Scientist: The target is a bacterial archease domain-containing protein: MKPRGYRLLPHTADIRLEVRGQDLAGLFATSVTSLFSLLTDRRRVRAAETRTLEVSGRDLEDRLFLLLREALLLFTVDRFLVRSARGKMNRSGVRVEVRGEAFDASRHHAFREIKAVTAHGMVVERIPGGFAARYVIDV
The starting nanobody, numbered sequentially like the target, is: QVQLQESGGGLVQAGGSLRLSCAASGNTSSIRLMGWYRQAPGKEREFVAGIIDEVLIYADSVKGRFTISRDNAKNTVYLQMNSLKPEDTAVYYCAATLSDTLETYWGQGTQVTVSS

Predicted starting complex, target first:
């Protein structure tokens, strides 16, 4: 009998996420790691190698969408898993340094497939204590 | 072993609010998912809201009305339920899933009843 915990997450439909950060740089960094929290147990990912994601966009939502699309490619193309991230906002873009390692089936388990991040309805907004981002991923 | 203690359920009129709490104790360091599920009479238990790491997840039916949050220091998860509707009437269960064993632990449930 399969564990109910994994069966109770929406994995045959879109998943609606919210992430929060104390500032925009932290928010964008957390948005990158959010994909990997859904893909795997991030606590089992070693922070062995560094990669850099850098995008430009017209507004915060455009930058977030482009950033998340690049982050998804780290796994789908490079098979790289992210443990942690640190962001820096620029005038027209964002740079996120990620630390992680290549997928290793002896130590990592990929829990689900992420097909795409949805641009429609993506929001970045100020909230008490910082910022929130809301978006949908296709699984 | 993880133990979950729910509180905050009750009877409320439509449009009202309730705040549910779930305190986790025991071997909490392995908890990957904490969240809320609900079950109305004659229906399957359904996902309401959850937290994995720093990611918040909501079912479509409660988006914009419910807010999940966590007090890291207390291993406690809260569900703020606003703009309640009669269809939100259910037993609400706290759940926690461990990362290493993949087991899910459930609370005893707390009844939420929304009258019209």
């Amino acid at each position: 009998m399969k564990p109910r915990g994994y069966r109770l997450l929406p994995h045959t439909a879109d998943i609606r996420l919210e992430v929060r950060g104390q500032d925009l740089a932290g928010l964008f960094a957390t948005s990158v790691t959010s994909l990997f929290s859904l893909l795997t147990d991030r606590r089992r990912v070693r922070a062995a190698e560094t990669r850099t994601l850098e995008v430009s966009g017209r507004d915060l939502e455009d930058r977030l969408f482009l950033l998340l699309r690049e982050a998804l490619l780290l796994f789908t193309v490079d098979r790289f898993l992210v443990r942690s991230a640190r962001g820096k906002m620029n005038r027209s873009g964002v740079r996120v340094e990620v630390r992680g390692e290549a997928f290793d089936a002896s130590r990592h388990h990929a829990f689900r497939e992420i097909k795409a991040v949805t641009a429609h309805g993506m929001v970045v907004e100020r909230i008490p204590g910082g910022f929130a981002a809301r978006y949908v991923i296709d699984v | 072993q993880v133990q979950l203690q729910e509180s905050g359920g009750g009877l409320v009129q439509a449009g009202g609010s309730l705040r549910l709490s779930c305190a986790a104790s025991g071997n909490t360091s392995s908890i990957r998912l904490m969240g809320w599920y609900r079950q109305a009479p004659g229906k399957e238990r359904e996902f309401v809201a959850g937290i994995i790491d720093e990611v918040l997840i909501y079912a479509d039916s409660v988006k914009g009305r419910f807010t999940i949050s966590r007090d890291n220091a207390k291993n406690t998860v809260y569900l703020q339920m606003n703009s309640l509707k009669p269809e939100d009437t259910a037993v609400y269960y706290c759940a926690a899933t461990l990362s290493d064993t993949l087991e899910t632990y459930w609370g005893q449930g707390t009844q939420v009843t929304v009258s019209s």

Colleague: Every structure and binding outcome here is computed, not measured.

Scientist: Take I52G+S99M. In CDR2, I52 grazes target S37 and L38; in CDR3, S99 hydrogen-bonds to target D41 and R43. Is this bad news for binding?

Colleague: Yes, predicted binding suffers badly, and no reliable pose emerges. Methionine lacks serine's hydroxyl and glycine may loosen CDR2, so either could be responsible. The starting design remains the reference.

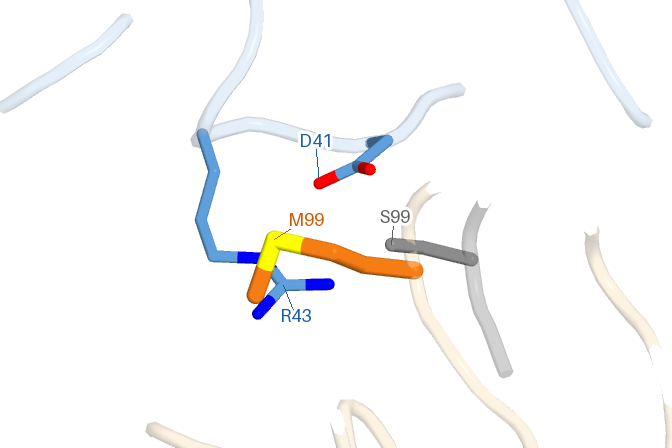
S99M overlaid on the reference pose near target D41 and R43, with the old side chain gray, the new orange and target residues blue. Throughout, dashed lines are the polar contacts of just the one model drawn; the text counts only contacts that most of the models share.

Scientist: L56 in CDR2 packs against target E18 and hydrogen-bonds to it, backbone to backbone. Does L56R bind better or worse than the reference?

Colleague: Neither; predicted binding is about equal, so the reference stands. Arginine keeps both contacts and reaches target R20, where like charges may offset the added packing.

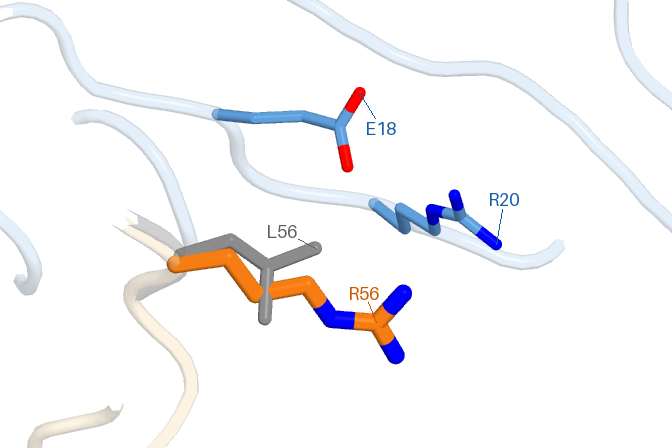
L56R with target E18 and R20.

Scientist: D53 in CDR2 hydrogen-bonds to target S37 and forms a salt bridge with R42, while L102 in CDR3 brushes target Y6. Does D53N+L102K weaken binding?

Colleague: Yes, sharply, in the prediction. There is no dependable pose. Asparagine cannot make the salt bridge, though the lysine may also contribute.

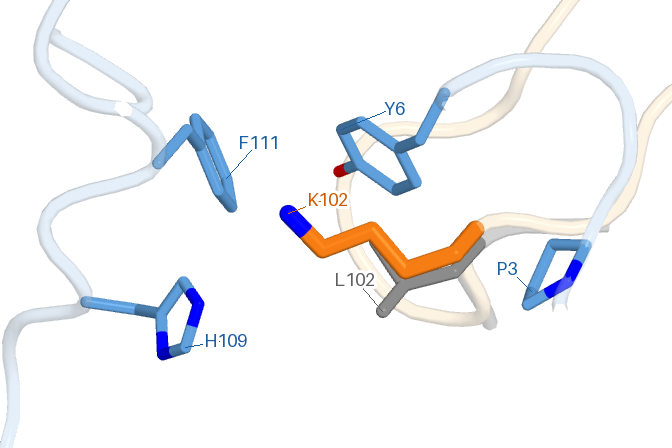
L102K overlaid on the reference pose near target P3, Y6, H109 and F111.

Scientist: E54 in CDR2 packs on target T30, hydrogen-bonds to T33 and pairs with R42. Is binding lost with E54S?

Colleague: Yes, predicted binding collapses, leaving no credible pose. This lone edit suggests that the site needs glutamate's reach, its charge or both.

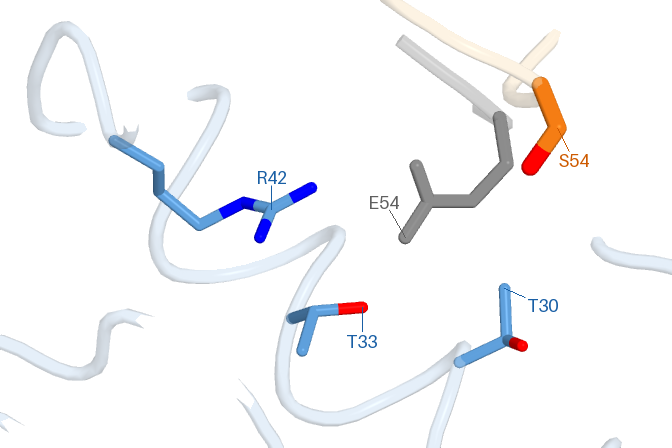
E54S with target T30, T33 and R42.

Scientist: In CDR1, I31 skims target R43 and L33 rests on target L9. Is I31M+L33Q bad news?

Colleague: Yes, predicted binding drops. M31 still only skims R43, and Q33 shifts to target L8. Binder R32 gains a salt bridge with target D41 but leaves F111, and binder W106 leaves target L8. Polar glutamine may unsettle this greasy patch.

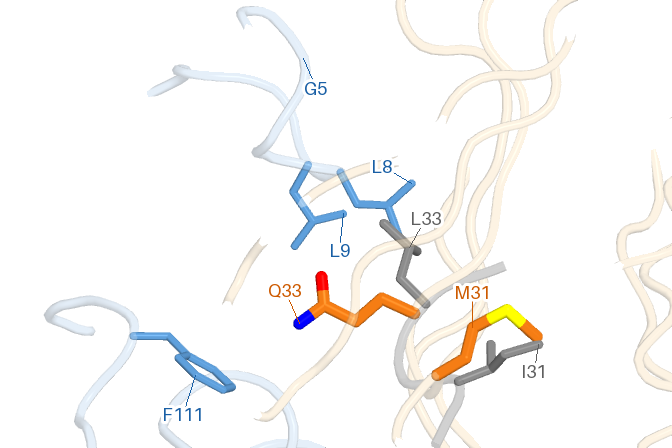
I31M+L33Q with target G5, L8, L9 and F111.

Scientist: I52 lies lightly against target S37 and L38, and T104 in CDR3 just reaches target G5. Is I52H+T104H better or worse?

Colleague: Much worse by prediction, with no trustworthy pose. The old contacts are too faint to explain it, though a histidine ring might crowd either site.

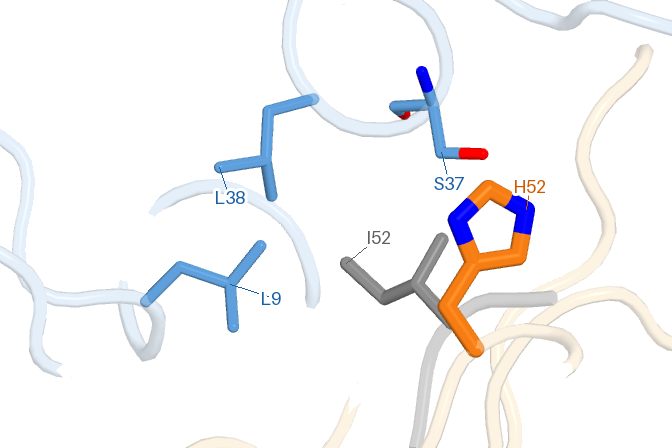
I52H overlaid on the reference pose near target L9, S37 and L38.

Scientist: Y58 in CDR2 makes only glancing contact with target R16 and E18. Does Y58F weaken binding?

Colleague: No, it is predicted to strengthen it, and this mutant becomes the reference. F58 forms a backbone hydrogen bond with target R16. Removing the hydroxyl perhaps lets CDR2 settle against that strand.

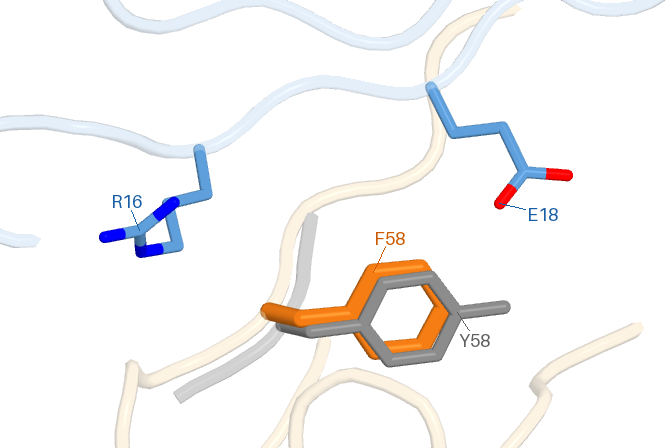
Y58F with target R16 and E18.

Scientist: R32 in CDR1 hydrogen-bonds to the backbone of target S37 and packs on D41 and F111, near the like-charged R112. Is binding lost with R32S?

Colleague: Yes, modelled binding declines. Serine only brushes target Y6 and R43, and binder D100 loses a salt bridge with target R44. Serine is probably too short to fill the site.

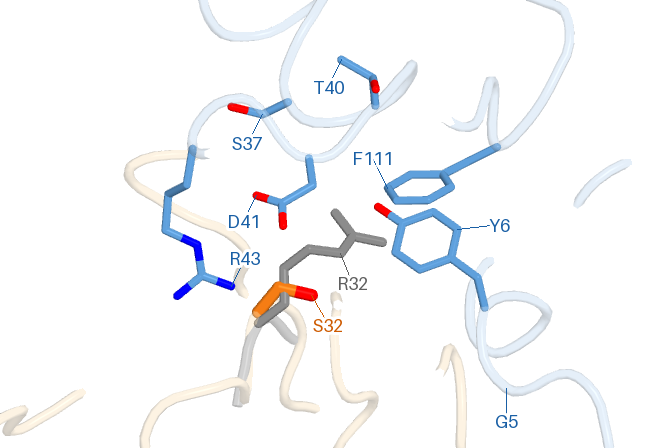
R32S with nearby target residues including Y6, S37, D41 and F111.

Scientist: R32W+V55L changes that same arginine along with V55 in CDR2, which packs on target L17, V19 and S34. Bad news?

Colleague: No, good news: predicted binding rises, making this the reference. W32 keeps the S37 hydrogen bond and packs on target L38 and F111, while L55 trades target V19 for L38. Binder D60 gains a backbone bond to target D14, though some polar contacts go, including binder E54's with target T33. Fuller hydrophobic packing probably helps, but the credit cannot be split.

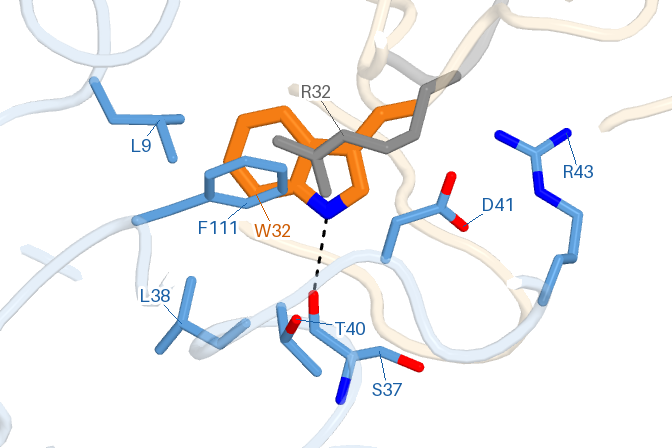
R32W with nearby target residues including S37, L38 and F111.

Scientist: Now I52 packs on target S37, and L55 on target L17, S34 and L38. Is I52L+L55N better or worse?

Colleague: Far worse, the prediction says, and no convincing pose forms. Burying a polar amide among leucines is probably costly, although the altered branching at 52 could matter too.

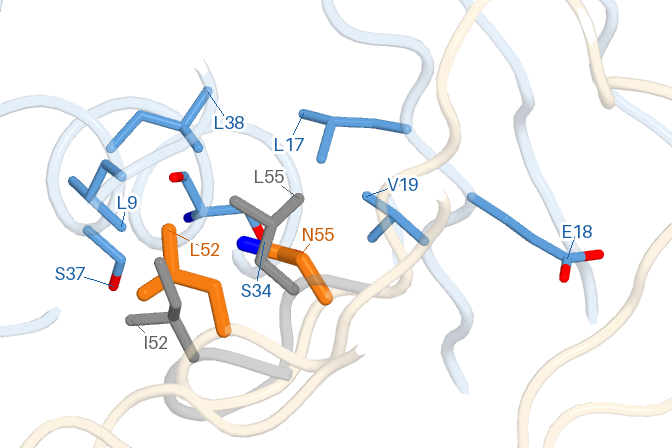
I52L+L55N with nearby target residues including L17, S34, S37 and L38.

Scientist: With L55 in that pocket and L56 against target E18, does L55M+L56K weaken binding?

Colleague: Yes, predicted binding falls steeply. M55 keeps leucine's contacts and adds target V19, but K56 stops packing on E18 and sits near positive target R20. Binder W32 loses target L38, and the D60 bond to target D14 goes. Arginine was tolerated at 56, so charge alone seems an insufficient explanation.

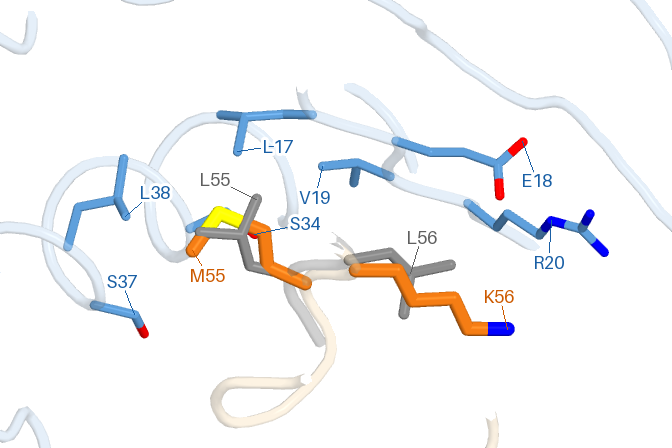
L55M+L56K with nearby target residues including L17, E18, V19 and R20.

Scientist: F58 has its backbone bond to target R16, and T104 now packs on target L8. Is binding lost with F58L+T104I?

Colleague: Yes, it declines in the model. L58 keeps the bond, but I104 touches target P3 instead of L8, and binder D60 loses target D14. Either edit might disturb the fit.

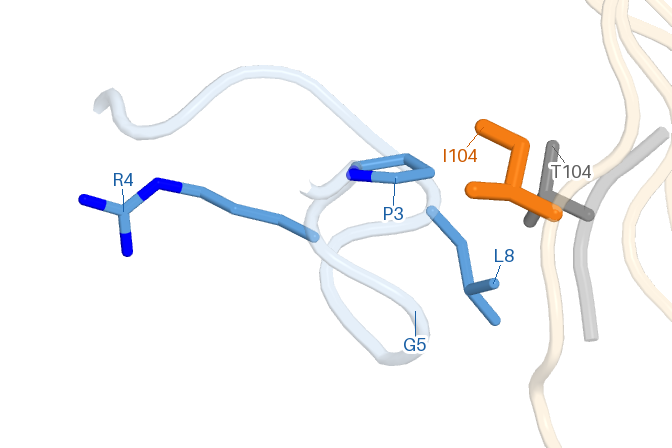
T104I with target P3, R4, G5 and L8.

Scientist: Back to L56, bonded to and packed on target E18. Is L56H bad news?

Colleague: Yes, predicted binding suffers. The backbone bond survives, but the packing goes, as does D60's bond to target D14. Leucine and arginine both pack on E18, whereas histidine and lysine don't, so that contact probably matters.

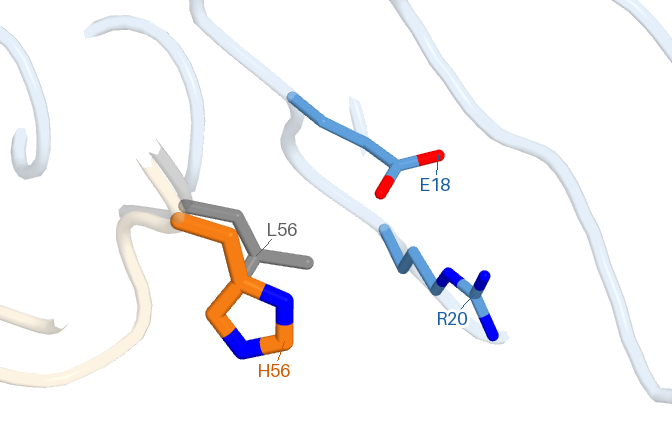
L56H with target E18 and R20.

Scientist: In CDR1, S29's backbone hydrogen-bonds to target R43. S99 hydrogen-bonds to target D41 and packs on D41 and F111. Is S29N+S99I better or worse?

Colleague: It is predicted to be much worse. N29 keeps its bond and I99 its packing, but the D41 hydrogen bond disappears, along with binder I31's backbone bond to target R43. A new salt bridge from binder E103 to target K2 doesn't compensate. Position 99 may have little room for bulk.

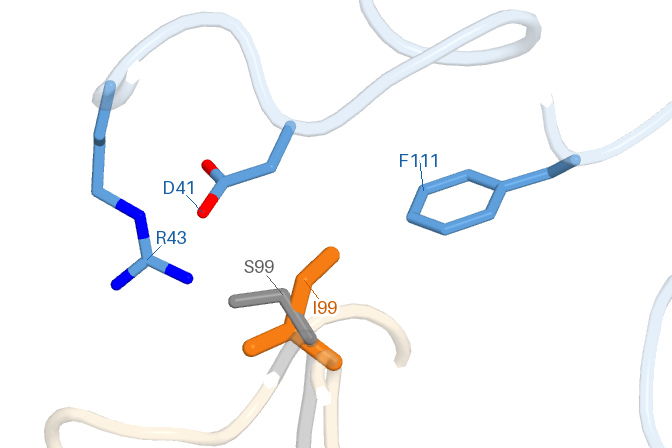
S99I with target D41, R43 and F111.

Scientist: L55 sits against target L17, S34 and L38, and F58 bonds to target R16. Does L55T+F58V weaken binding?

Colleague: Yes, greatly, as modelled. T55 and binder W32 both lose target L38, and V58 loses the backbone bond. The smaller side chains probably support CDR2 poorly along the target's strand.

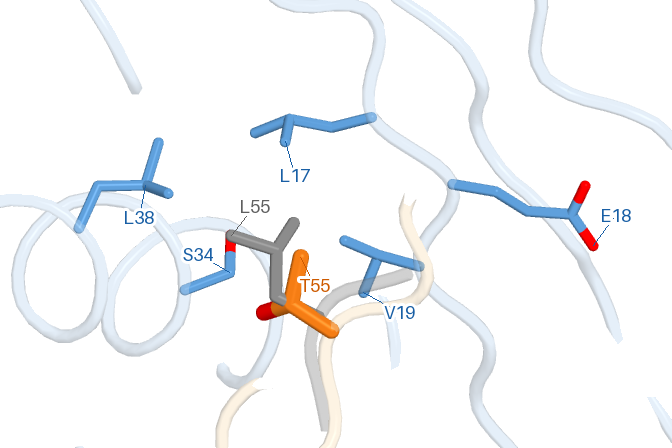
L55T with target L17, E18, V19, S34 and L38.

Scientist: L55A+S99R changes the same leucine and the serine bonded to target D41. Is binding lost?

Colleague: Yes, predicted binding plunges. A55 hardly reaches the pocket, and binder W32 again loses target L38. R99 forms a salt bridge with target D41 but sits near positive R43. An underfilled pocket, repulsion or both could be responsible.

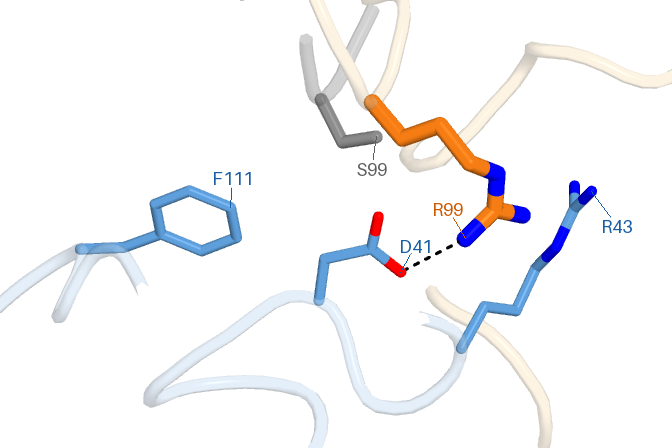
S99R with target D41, R43 and F111.

Scientist: D53 holds target S37 and R42, while L102 now packs on target P3 and F111 and makes a backbone bond with G5. Is D53G+L102D bad news?

Colleague: Yes, predicted binding drops. G53 has no stable contact, and D102 exchanges leucine's contacts for a salt bridge with target R4. That new pairing apparently cannot repay the losses.

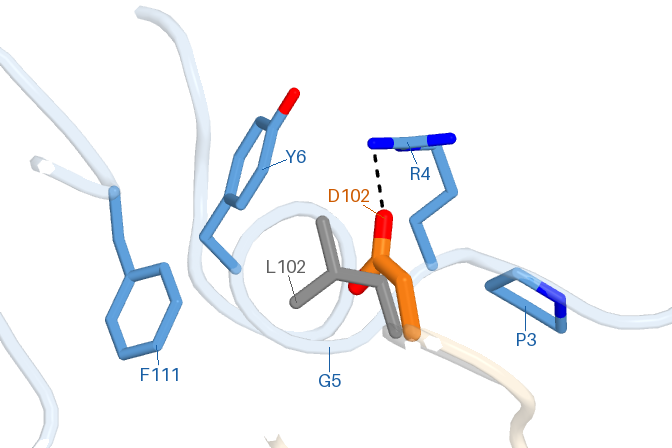
L102D with target P3, R4, G5, Y6 and F111.

Scientist: I31's backbone bonds to target R43, and I57 in CDR2 packs on target L9, I15 and L17. Is I31Y+I57L better or worse?

Colleague: Better, by prediction, so it becomes the reference. Y31 only grazes R43, and L57 keeps I15 and L17. Binder W32 gains target Y6, while binder L33 leaves target L9 and binder S99 leaves target D41. Better seating of the tryptophan may help, but these contacts don't clearly explain the gain.

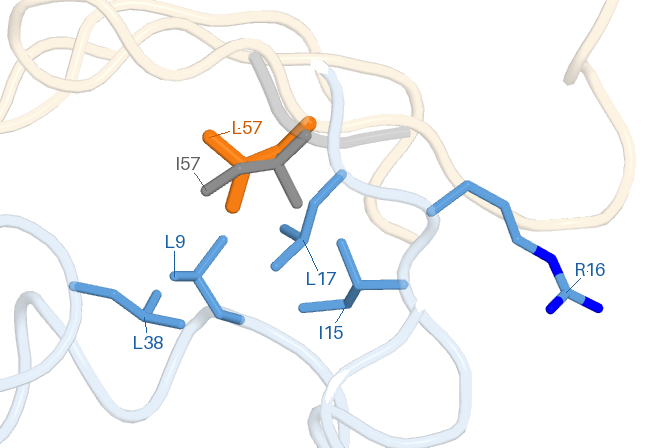
I57L with target L9, I15, R16, L17 and L38.

Scientist: Which design is best overall?

Colleague: That one, carrying I31Y+R32W+V55L+I57L+Y58F. It has a confident modelled interface and is predicted to bind far better than the start: QVQLQESGGGLVQAGGSLRLSCAASGNTSSYWLMGWYRQAPGKEREFVAGIIDELLLFADSVKGRFTISRDNAKNTVYLQMNSLKPEDTAVYYCAATLSDTLETYWGQGTQVTVSS

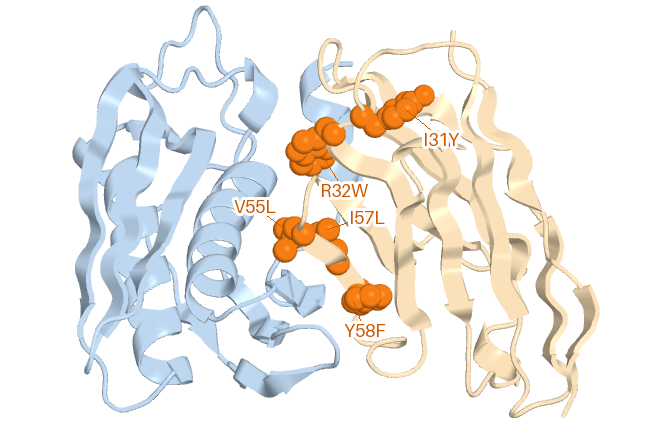
The final complex, with the target pale blue, the binder pale orange and side chains that differ from the start as orange spheres.

Scientist: So what does this target want from a binder?

Colleague: The predictions favor a CDR2 lying along the target's strand, with backbone bonds from binder 56 to target E18 and from binder 58 to target R16. Phenylalanine does best at 58, and 56 suits a side chain that packs on E18. Leucines at 55 and 57 cover target I15, L17 and L38, while acidic D53 and E54 pair with target R42.

Position 32 favors a large side chain, such as tryptophan, that reaches target F111 and bonds to the S37 backbone. Framework residues Y37, F47 and W106 cover the target's L8 to P10 stretch, though they were never varied.

The predictions argue against serine at 32 or 54 and histidine at 56. More tentatively, since these edits came in pairs, avoid small or polar residues at 55, removing the acid at 53, enlarging S99 and replacing I52 or L102.